Designing a minibinder against an ArsR family regulator

The target is an ArsR family transcriptional regulator from Actinomycetes.

Target sequence: MNTEERSKRRLDARALRGLAHPLRVRILEELAAGPATSARLAERLGENTGTVSWHLRHLAEHGFIEEEAGLGTKRERWWRRVRQQEVLATRDFADDPAAKAVADAYLRELMEVQARRVAESLAAEWTGEWLGAGSMSDWGNLRLTAAQLKALHEELTAVVERYQQAAAEPESAARPVFVQIRAMPRAGEQ

Starting binder sequence: SFLEEFAKKNNLELIDKDEMEDSIVAFFTGTVDGDTYFVSIVFLKDEKTGKWYLFDASKPFKLN

Computed backbone of the complex, before any changes:
Amino acid sequence: MNTEERSKRRLDARALRGLAHPLRVRILEELAAGPATSARLAERLGENTGTVSWHLRHLAEHGFIEEEAGLGTKRERWWRRVRQQEVLATRDFADDPAAKAVADAYLRELMEVQARRVAESLAAEWTGEWLGAGSMSDWGNLRLTAAQLKALHEELTAVVERYQQAAAEPESAARPVFVQIRAMPRAGEQ
Amino acid sequence: SFLEEFAKKNNLELIDKDEMEDSIVAFFTGTVDGDTYFVSIVFLKDEKTGKWYLFDASKPFKLN
Repeated sequence: MNTEERSKRRLDARALRGLAHPLRVRILEELAAGPATSARLAERLGENTGTVSWHLRHLAEHGFIEEEAGLGTKRERWWRRVRQQEVLATRDFADDPAAKAVADAYLRELMEVQARRVAESLAAEWTGEWLGAGSMSDWGNLRLTAAQLKALHEELTAVVERYQQAAAEPESAARPVFVQIRAMPRAGEQ
Repeated sequence: SFLEEFAKKNNLELIDKDEMEDSIVAFFTGTVDGDTYFVSIVFLKDEKTGKWYLFDASKPFKLN
């Protein structure tokens, strides 16, 4: 493992074992907005602090979070999400039913958390330059070949990566912005 | 083994685990009325007895 590999992480079966618990997915999503303590996370998530602390240590052991230097007090540890793009390629598990089941559980919890983020953003009151800044677009169904869909994914990924690079040193006015891209073939369609 | 006995006793199938010296994160599936569920369970070792005990269990998550 080296510094370059930390900017992009392909999730293998070991990584999925570190993620495949609803509470750990929720913890990671809370930390996406910034560092937090066990107590803060427990309060926000409605969970026992000891339980949250255990899950935080487990996430850290698997390289998903680390301690935030300079924020803690003598008795408080602040955790932050490791800055990396996590990539899950479901075909990696096509021949491993056990790993596929764990991956499926992770993906379903991730979808639930992601849907919650959208709902919260839509329900929030926005003012100033942030009023109307959030956007959701629905293009309906496109008729694409698999090759065209792959190309679309690559182009969308390249756009997001440019903004990730620009955001490595965020301006003081910056806020956490979640970006979710879903382009998938319809099941059962020809 | 402890995990196999736990799975049998609770009508679960062990599908994966991450075992450390003092803890086990185990992943199970179970079937109830034709539906398949996924659950992740954390076991910790009691320092005095050396026995594993259930520390945390995820809410069952329907796979199908």

All structures and binding effects here are predictions drawn from modelled interfaces, not measurements.

True or false: with F55L, on its fourth strand, the binder is predicted to bind less well than the starting design. False; it is expected to bind about as well. Phenylalanine rests against the target's T51 and W54, while leucine keeps only W54, which suggests that a smaller hydrophobic group can suffice. The starting design remains the parent sequence, the best so far and the basis for the next swap.

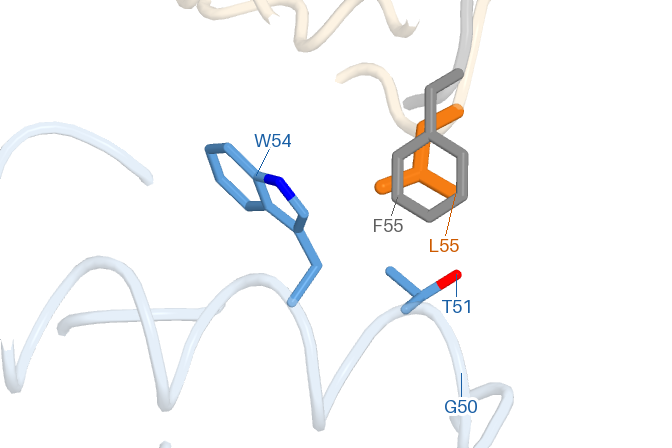
F55L beside target G50, T51 and W54, with the old side chain gray, the new one orange and target residues blue. Here and below, any dashes link polar atoms that lie close in one sampled model; only those that persist from model to model count as bonds in the text.

Can you tell whether L44D and A57L, on the binder's third and fourth strands, damage the interface? Yes, predicted binding suffers, and neither is kept. Binder L44 lies against target W54, and binder A57 grazes target H21. The variant cannot be placed reliably, so burying a charge beside tryptophan and crowding the histidine are only possible explanations.

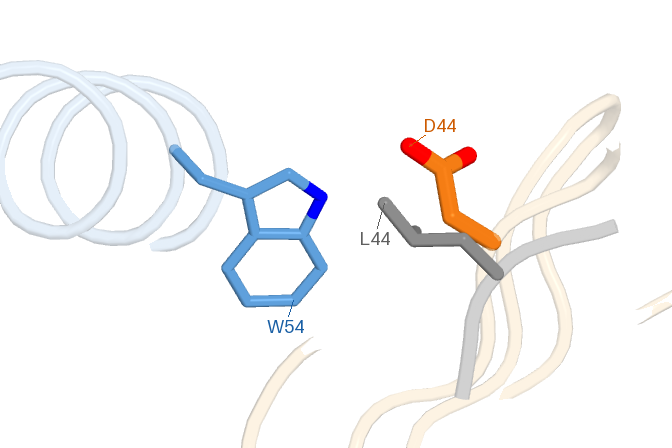
L44D beside target W54.

Do M20Y, in a binder loop, and D56E, on the fourth strand, do anything to binding at all? Yes, they are predicted to strengthen it, and both enter the parent sequence. Methionine only brushes target H58 and E61, whereas tyrosine settles against H58 and hydrogen-bonds to target H62. Glutamate keeps aspartate's hydrogen bonds to target H21 and H55 and, being longer, also reaches target T51. Meanwhile, binder D18 trades its hydrogen bond to H62 for a salt bridge with target R17. Either swap could account for the gain.

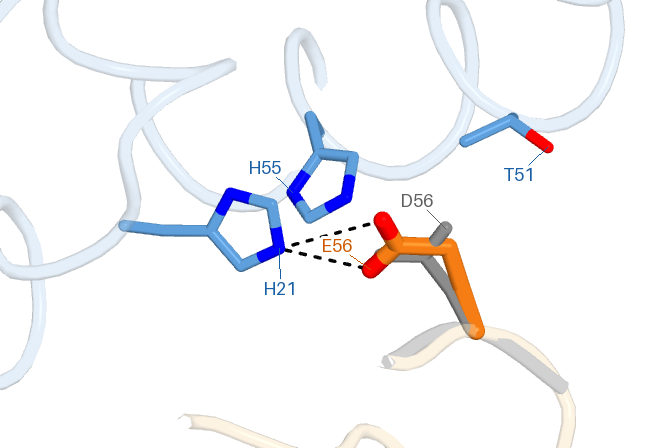
D56E among target H21, T51 and H55.

True or false: with E56F and the loop swap K59A, the binder is expected to fall behind the parent sequence. True, predicted binding is far weaker, and both are dropped. Phenylalanine cannot supply glutamate's hydrogen bonds to target H21 and H55, while binder K59 only skims target P22. That makes E56F the likelier cause, though there is no dependable structure to check.

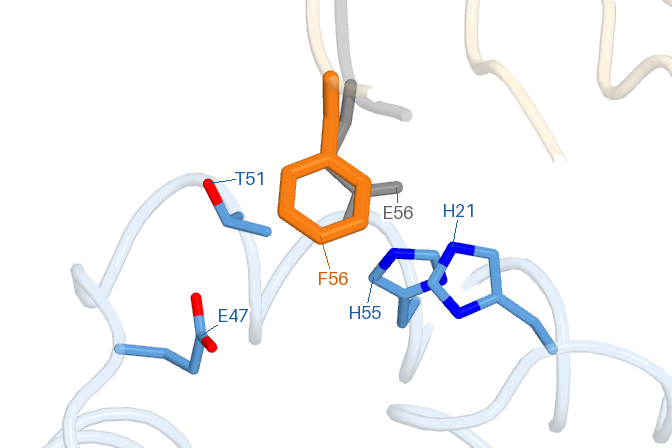
E56F with target H21, E47, T51 and H55.

Would you say that Y20D and the third-strand swap V42I damage the interface? Yes, binding is expected to suffer, so the parent sequence stands. Aspartate lacks the ring and reach that tyrosine brings to target H58 and H62, and isoleucine adds bulk where valine already meets target W54. Either could matter, and the variant's placement is uncertain.

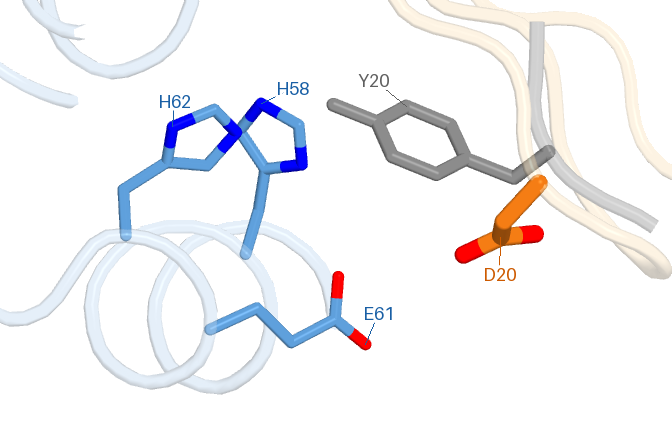
Y20D near target H58, E61 and H62.

Does pairing F38S, on the third strand, with F55R affect binding? Yes, it greatly weakens predicted binding and is discarded. Binder F38 covers target A101, V102 and A105, and binder F55 sits on target T51 and W54. No trustworthy arrangement emerges, but a small polar serine and a charged arginine would plausibly serve these hydrophobic contacts poorly.

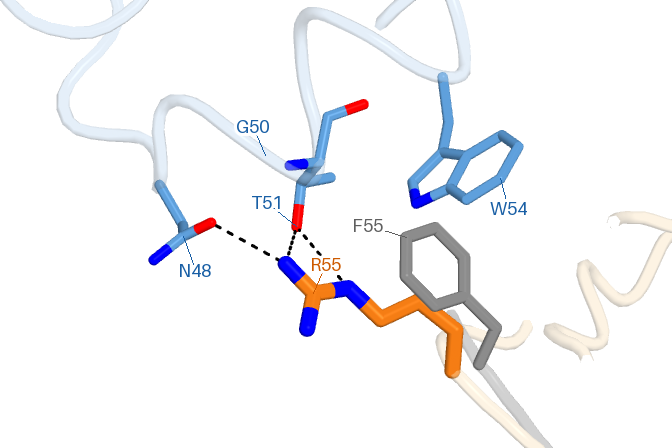
F55R with target N48, G50, T51 and W54.

True or false: with D18V, on its first strand, the binder no longer matches the parent sequence in predicted binding. True, it is expected to bind less well, and D18 stays. The aspartate lies against target R17 and forms a salt bridge with it. Uncharged valine cannot make that bridge, a likely reason for the loss, although its own contacts are unresolved.

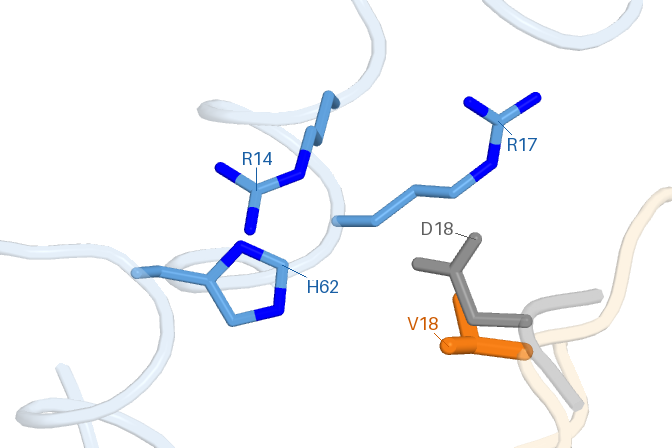
D18V near target R14, R17 and H62.

Can you tell whether E56Q harms the interface? Yes, modelled binding suffers, and glutamate is retained. Glutamine still hydrogen-bonds to target H21 and H55 and touches target T51, though binder V25 loses contact with target W54. Since the two side chains are nearly the same size, the negative charge may be what suits these histidines.

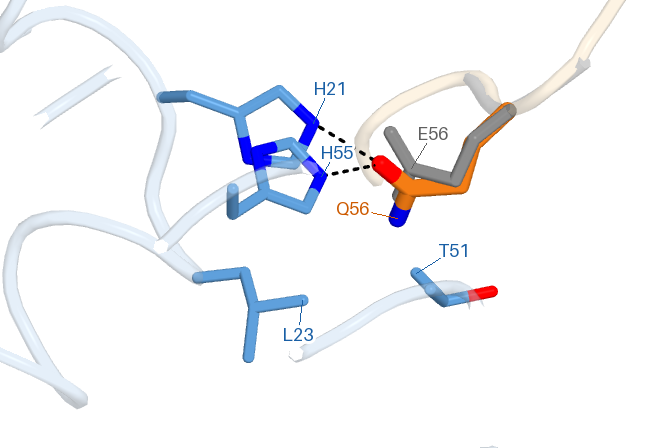
E56Q among target H21, L23, T51 and H55.

Does D16T, on the first strand, do anything to binding? Yes, it greatly strengthens predicted binding and joins the parent sequence. Aspartate leans on target R17 and forms a salt bridge, whereas threonine only grazes target R17, A98 and V102. Neighboring binder I15 gains contact with A98. The strand may sit better against this nonpolar patch without the charge, but the contacts do not explain so large a gain.

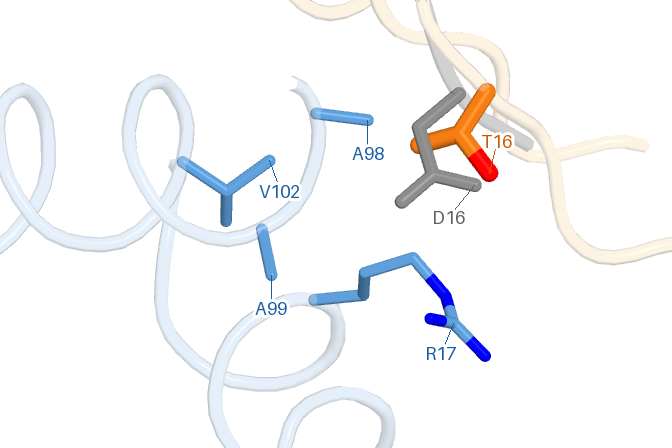
D16T with target R17, A98, A99 and V102.

True or false: with L44F, the binder is predicted to hold the target less well than the parent sequence does. True, computed binding weakens, and leucine stays. Both side chains rest on target W54, and binder I15 even gains contact with target A101. The contacts leave the loss unexplained, although a rigid ring may fit less comfortably here.

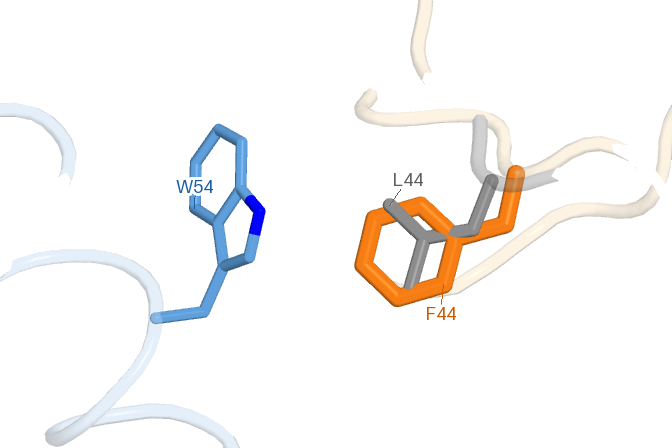
L44F beside target W54.

Would you expect I15F, on the first strand, and F61I, in the binder's tail loop, to damage the interface? No, predicted binding benefits, and both are carried forward. At position 15, isoleucine touches target A98, while phenylalanine spreads across target A98, A101 and V102, whose small nonpolar side chains leave room for a ring. Binder I61 keeps the old contacts with target A105 and R108 and adds target P22. Binder F38 also picks up target A20. Broader hydrophobic coverage probably helps, but this round cannot credit either swap alone.

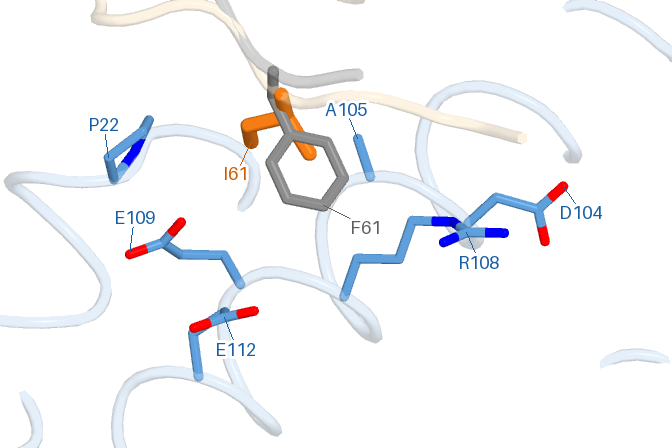
F61I with target P22, D104, A105, R108, E109 and E112.

Do V42W and the tail swap L63Y change binding at all? Yes, they are predicted to weaken it sharply, and neither is adopted. Binder V42 meets target W54, while binder L63 lies along target D104 and A105 and makes a backbone hydrogen bond to target R108. The larger rings may crowd either site, though the variant has no reliable binding arrangement.

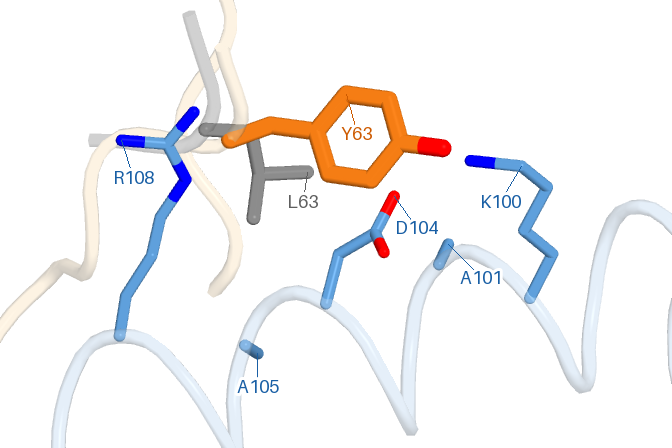
L63Y, laid onto the earlier design's pose, with target K100, A101, D104, A105 and R108.

True or false: with the loop swap S58R, the binder falls short of the parent sequence in predicted binding. True, by a wide margin, so serine stays. Serine nestles against target H21 and P22. Arginine keeps H21 and forms a salt bridge with target E109, but gives up P22. Elsewhere, binder S23 meets target W54, and target A101 exchanges binder F15 for L63. These shifts suggest that the long side chain disturbs the binder's seating, at a cost the bridge does not repay.

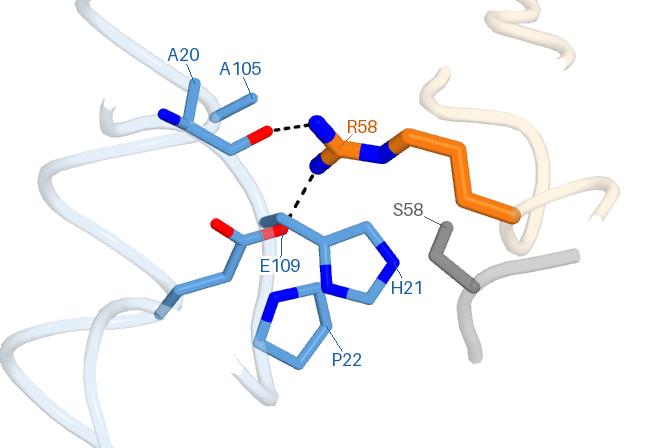
S58R with target A20, H21, P22, A105 and E109.

Can you tell whether D18V together with F38E damages the interface? Yes, predicted binding suffers badly, and both are rejected. Valine forfeits the salt bridge to target R17, and glutamate brings a charge to where phenylalanine covers nonpolar target A20, V102 and A105. D18V is already unfavorable alone, and F38E may add to the harm, but the new contacts are uncertain.

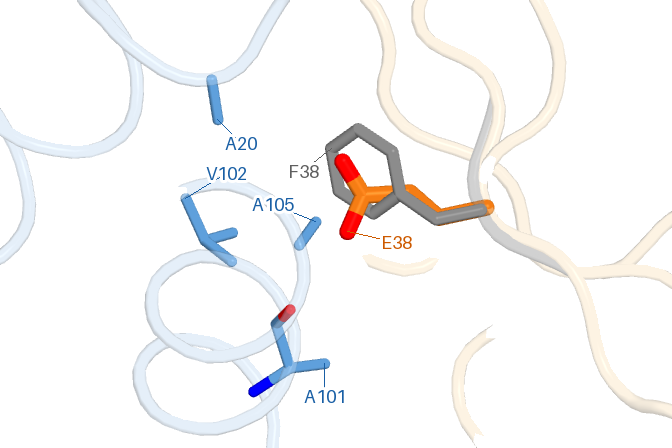
F38E, laid onto the earlier design's pose, with target A20, A101, V102 and A105.

Does combining L44M with E56Q do anything to binding? Yes, modelled binding becomes much weaker, and the parent sequence is unchanged. Methionine touches target W54 as leucine does, and glutamine preserves the contacts with target H21, T51 and H55, so the contacts offer no explanation. The earlier E56Q round points to lost charge as one contributor, leaving methionine's share unknown.

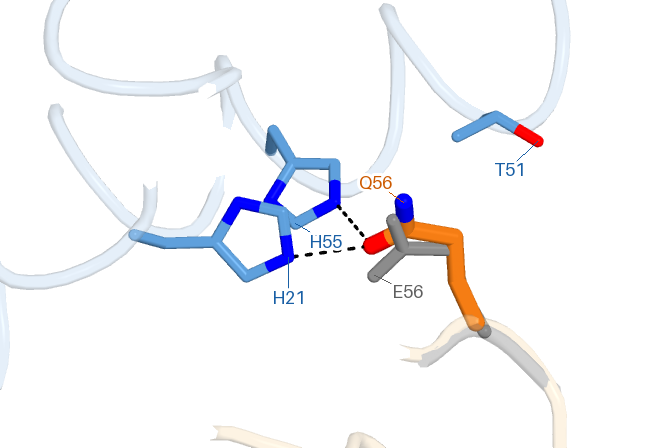
E56Q beside target H21, T51 and H55.

True or false: with F55S, the binder is expected to bind less well than the parent sequence. True, predicted binding drops steeply, and F55 is kept. Phenylalanine covers target T51 and W54, whereas serine makes no lasting contact with the target. Given that leucine is tolerated in the first round, this position seems to need hydrophobic bulk more than aromaticity.

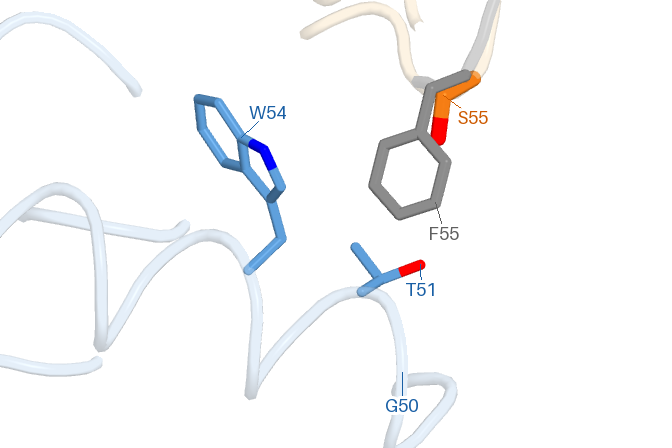
F55S beside target G50, T51 and W54.

Would you say that F55Y and I61Y harm the interface? Yes, binding is predicted to suffer greatly, and neither is kept. One adds a hydroxyl to the ring facing target T51 and W54, and the other puts a large ring where isoleucine meets target P22, A105 and R108. Both positions accommodate phenylalanine in earlier designs, so a poorly placed hydroxyl is a plausible cause, though the modelled complex is too uncertain to confirm it.

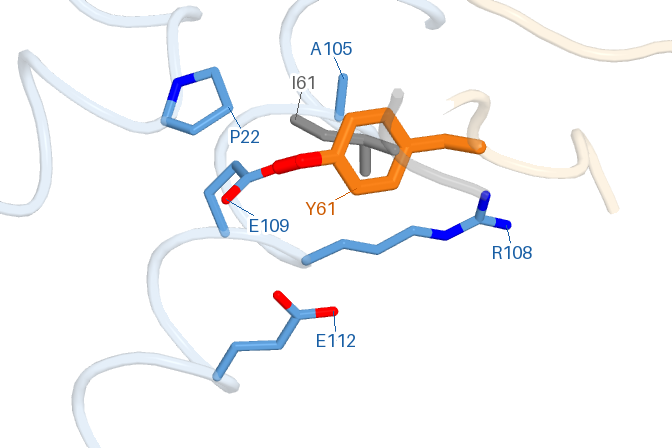
I61Y with target P22, A105, R108, E109 and E112.

The best design overall carries I15F, D16T, M20Y, D56E and F61I. Its interface is modelled with confidence, and it is predicted to bind far better than the start.

Final binder sequence: SFLEEFAKKNNLELFTKDEYEDSIVAFFTGTVDGDTYFVSIVFLKDEKTGKWYLFEASKPIKLN

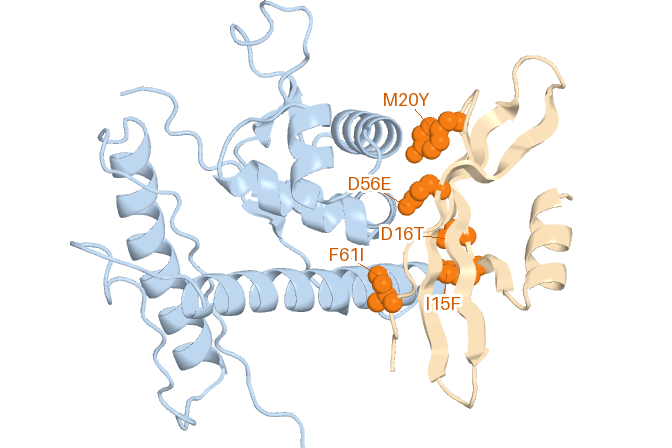
The whole final complex, with the target pale blue, the binder pale orange and side chains that differ from the start as orange spheres.

The predictions favor hydrophobic cover over two regions of this target. Around target W54, binder V25, V42, L44 and F55 carry the interface, with leucine preferred to phenylalanine at 44 and either acceptable at 55. Along the target helix bearing A98, V102, A105 and R108, the favored binder residues are the nonpolar F15, F38, I61 and L63.

Among polar positions, the predictions favor binder D18 for target R17, an acidic binder E56 for target H21 and H55, and binder Y20 for target H58 and H62, although Y20's benefit is never isolated. Binder position 16 does much better with threonine than aspartate, and 58 with compact serine than arginine, so an extra salt bridge is no guarantee of improvement. The changes to avoid are removing the negative charge at binder 18 or 56, shrinking 55 to a small polar residue and, on the weaker evidence of paired swaps, putting charges, hydroxyls or oversized rings into the hydrophobic contacts.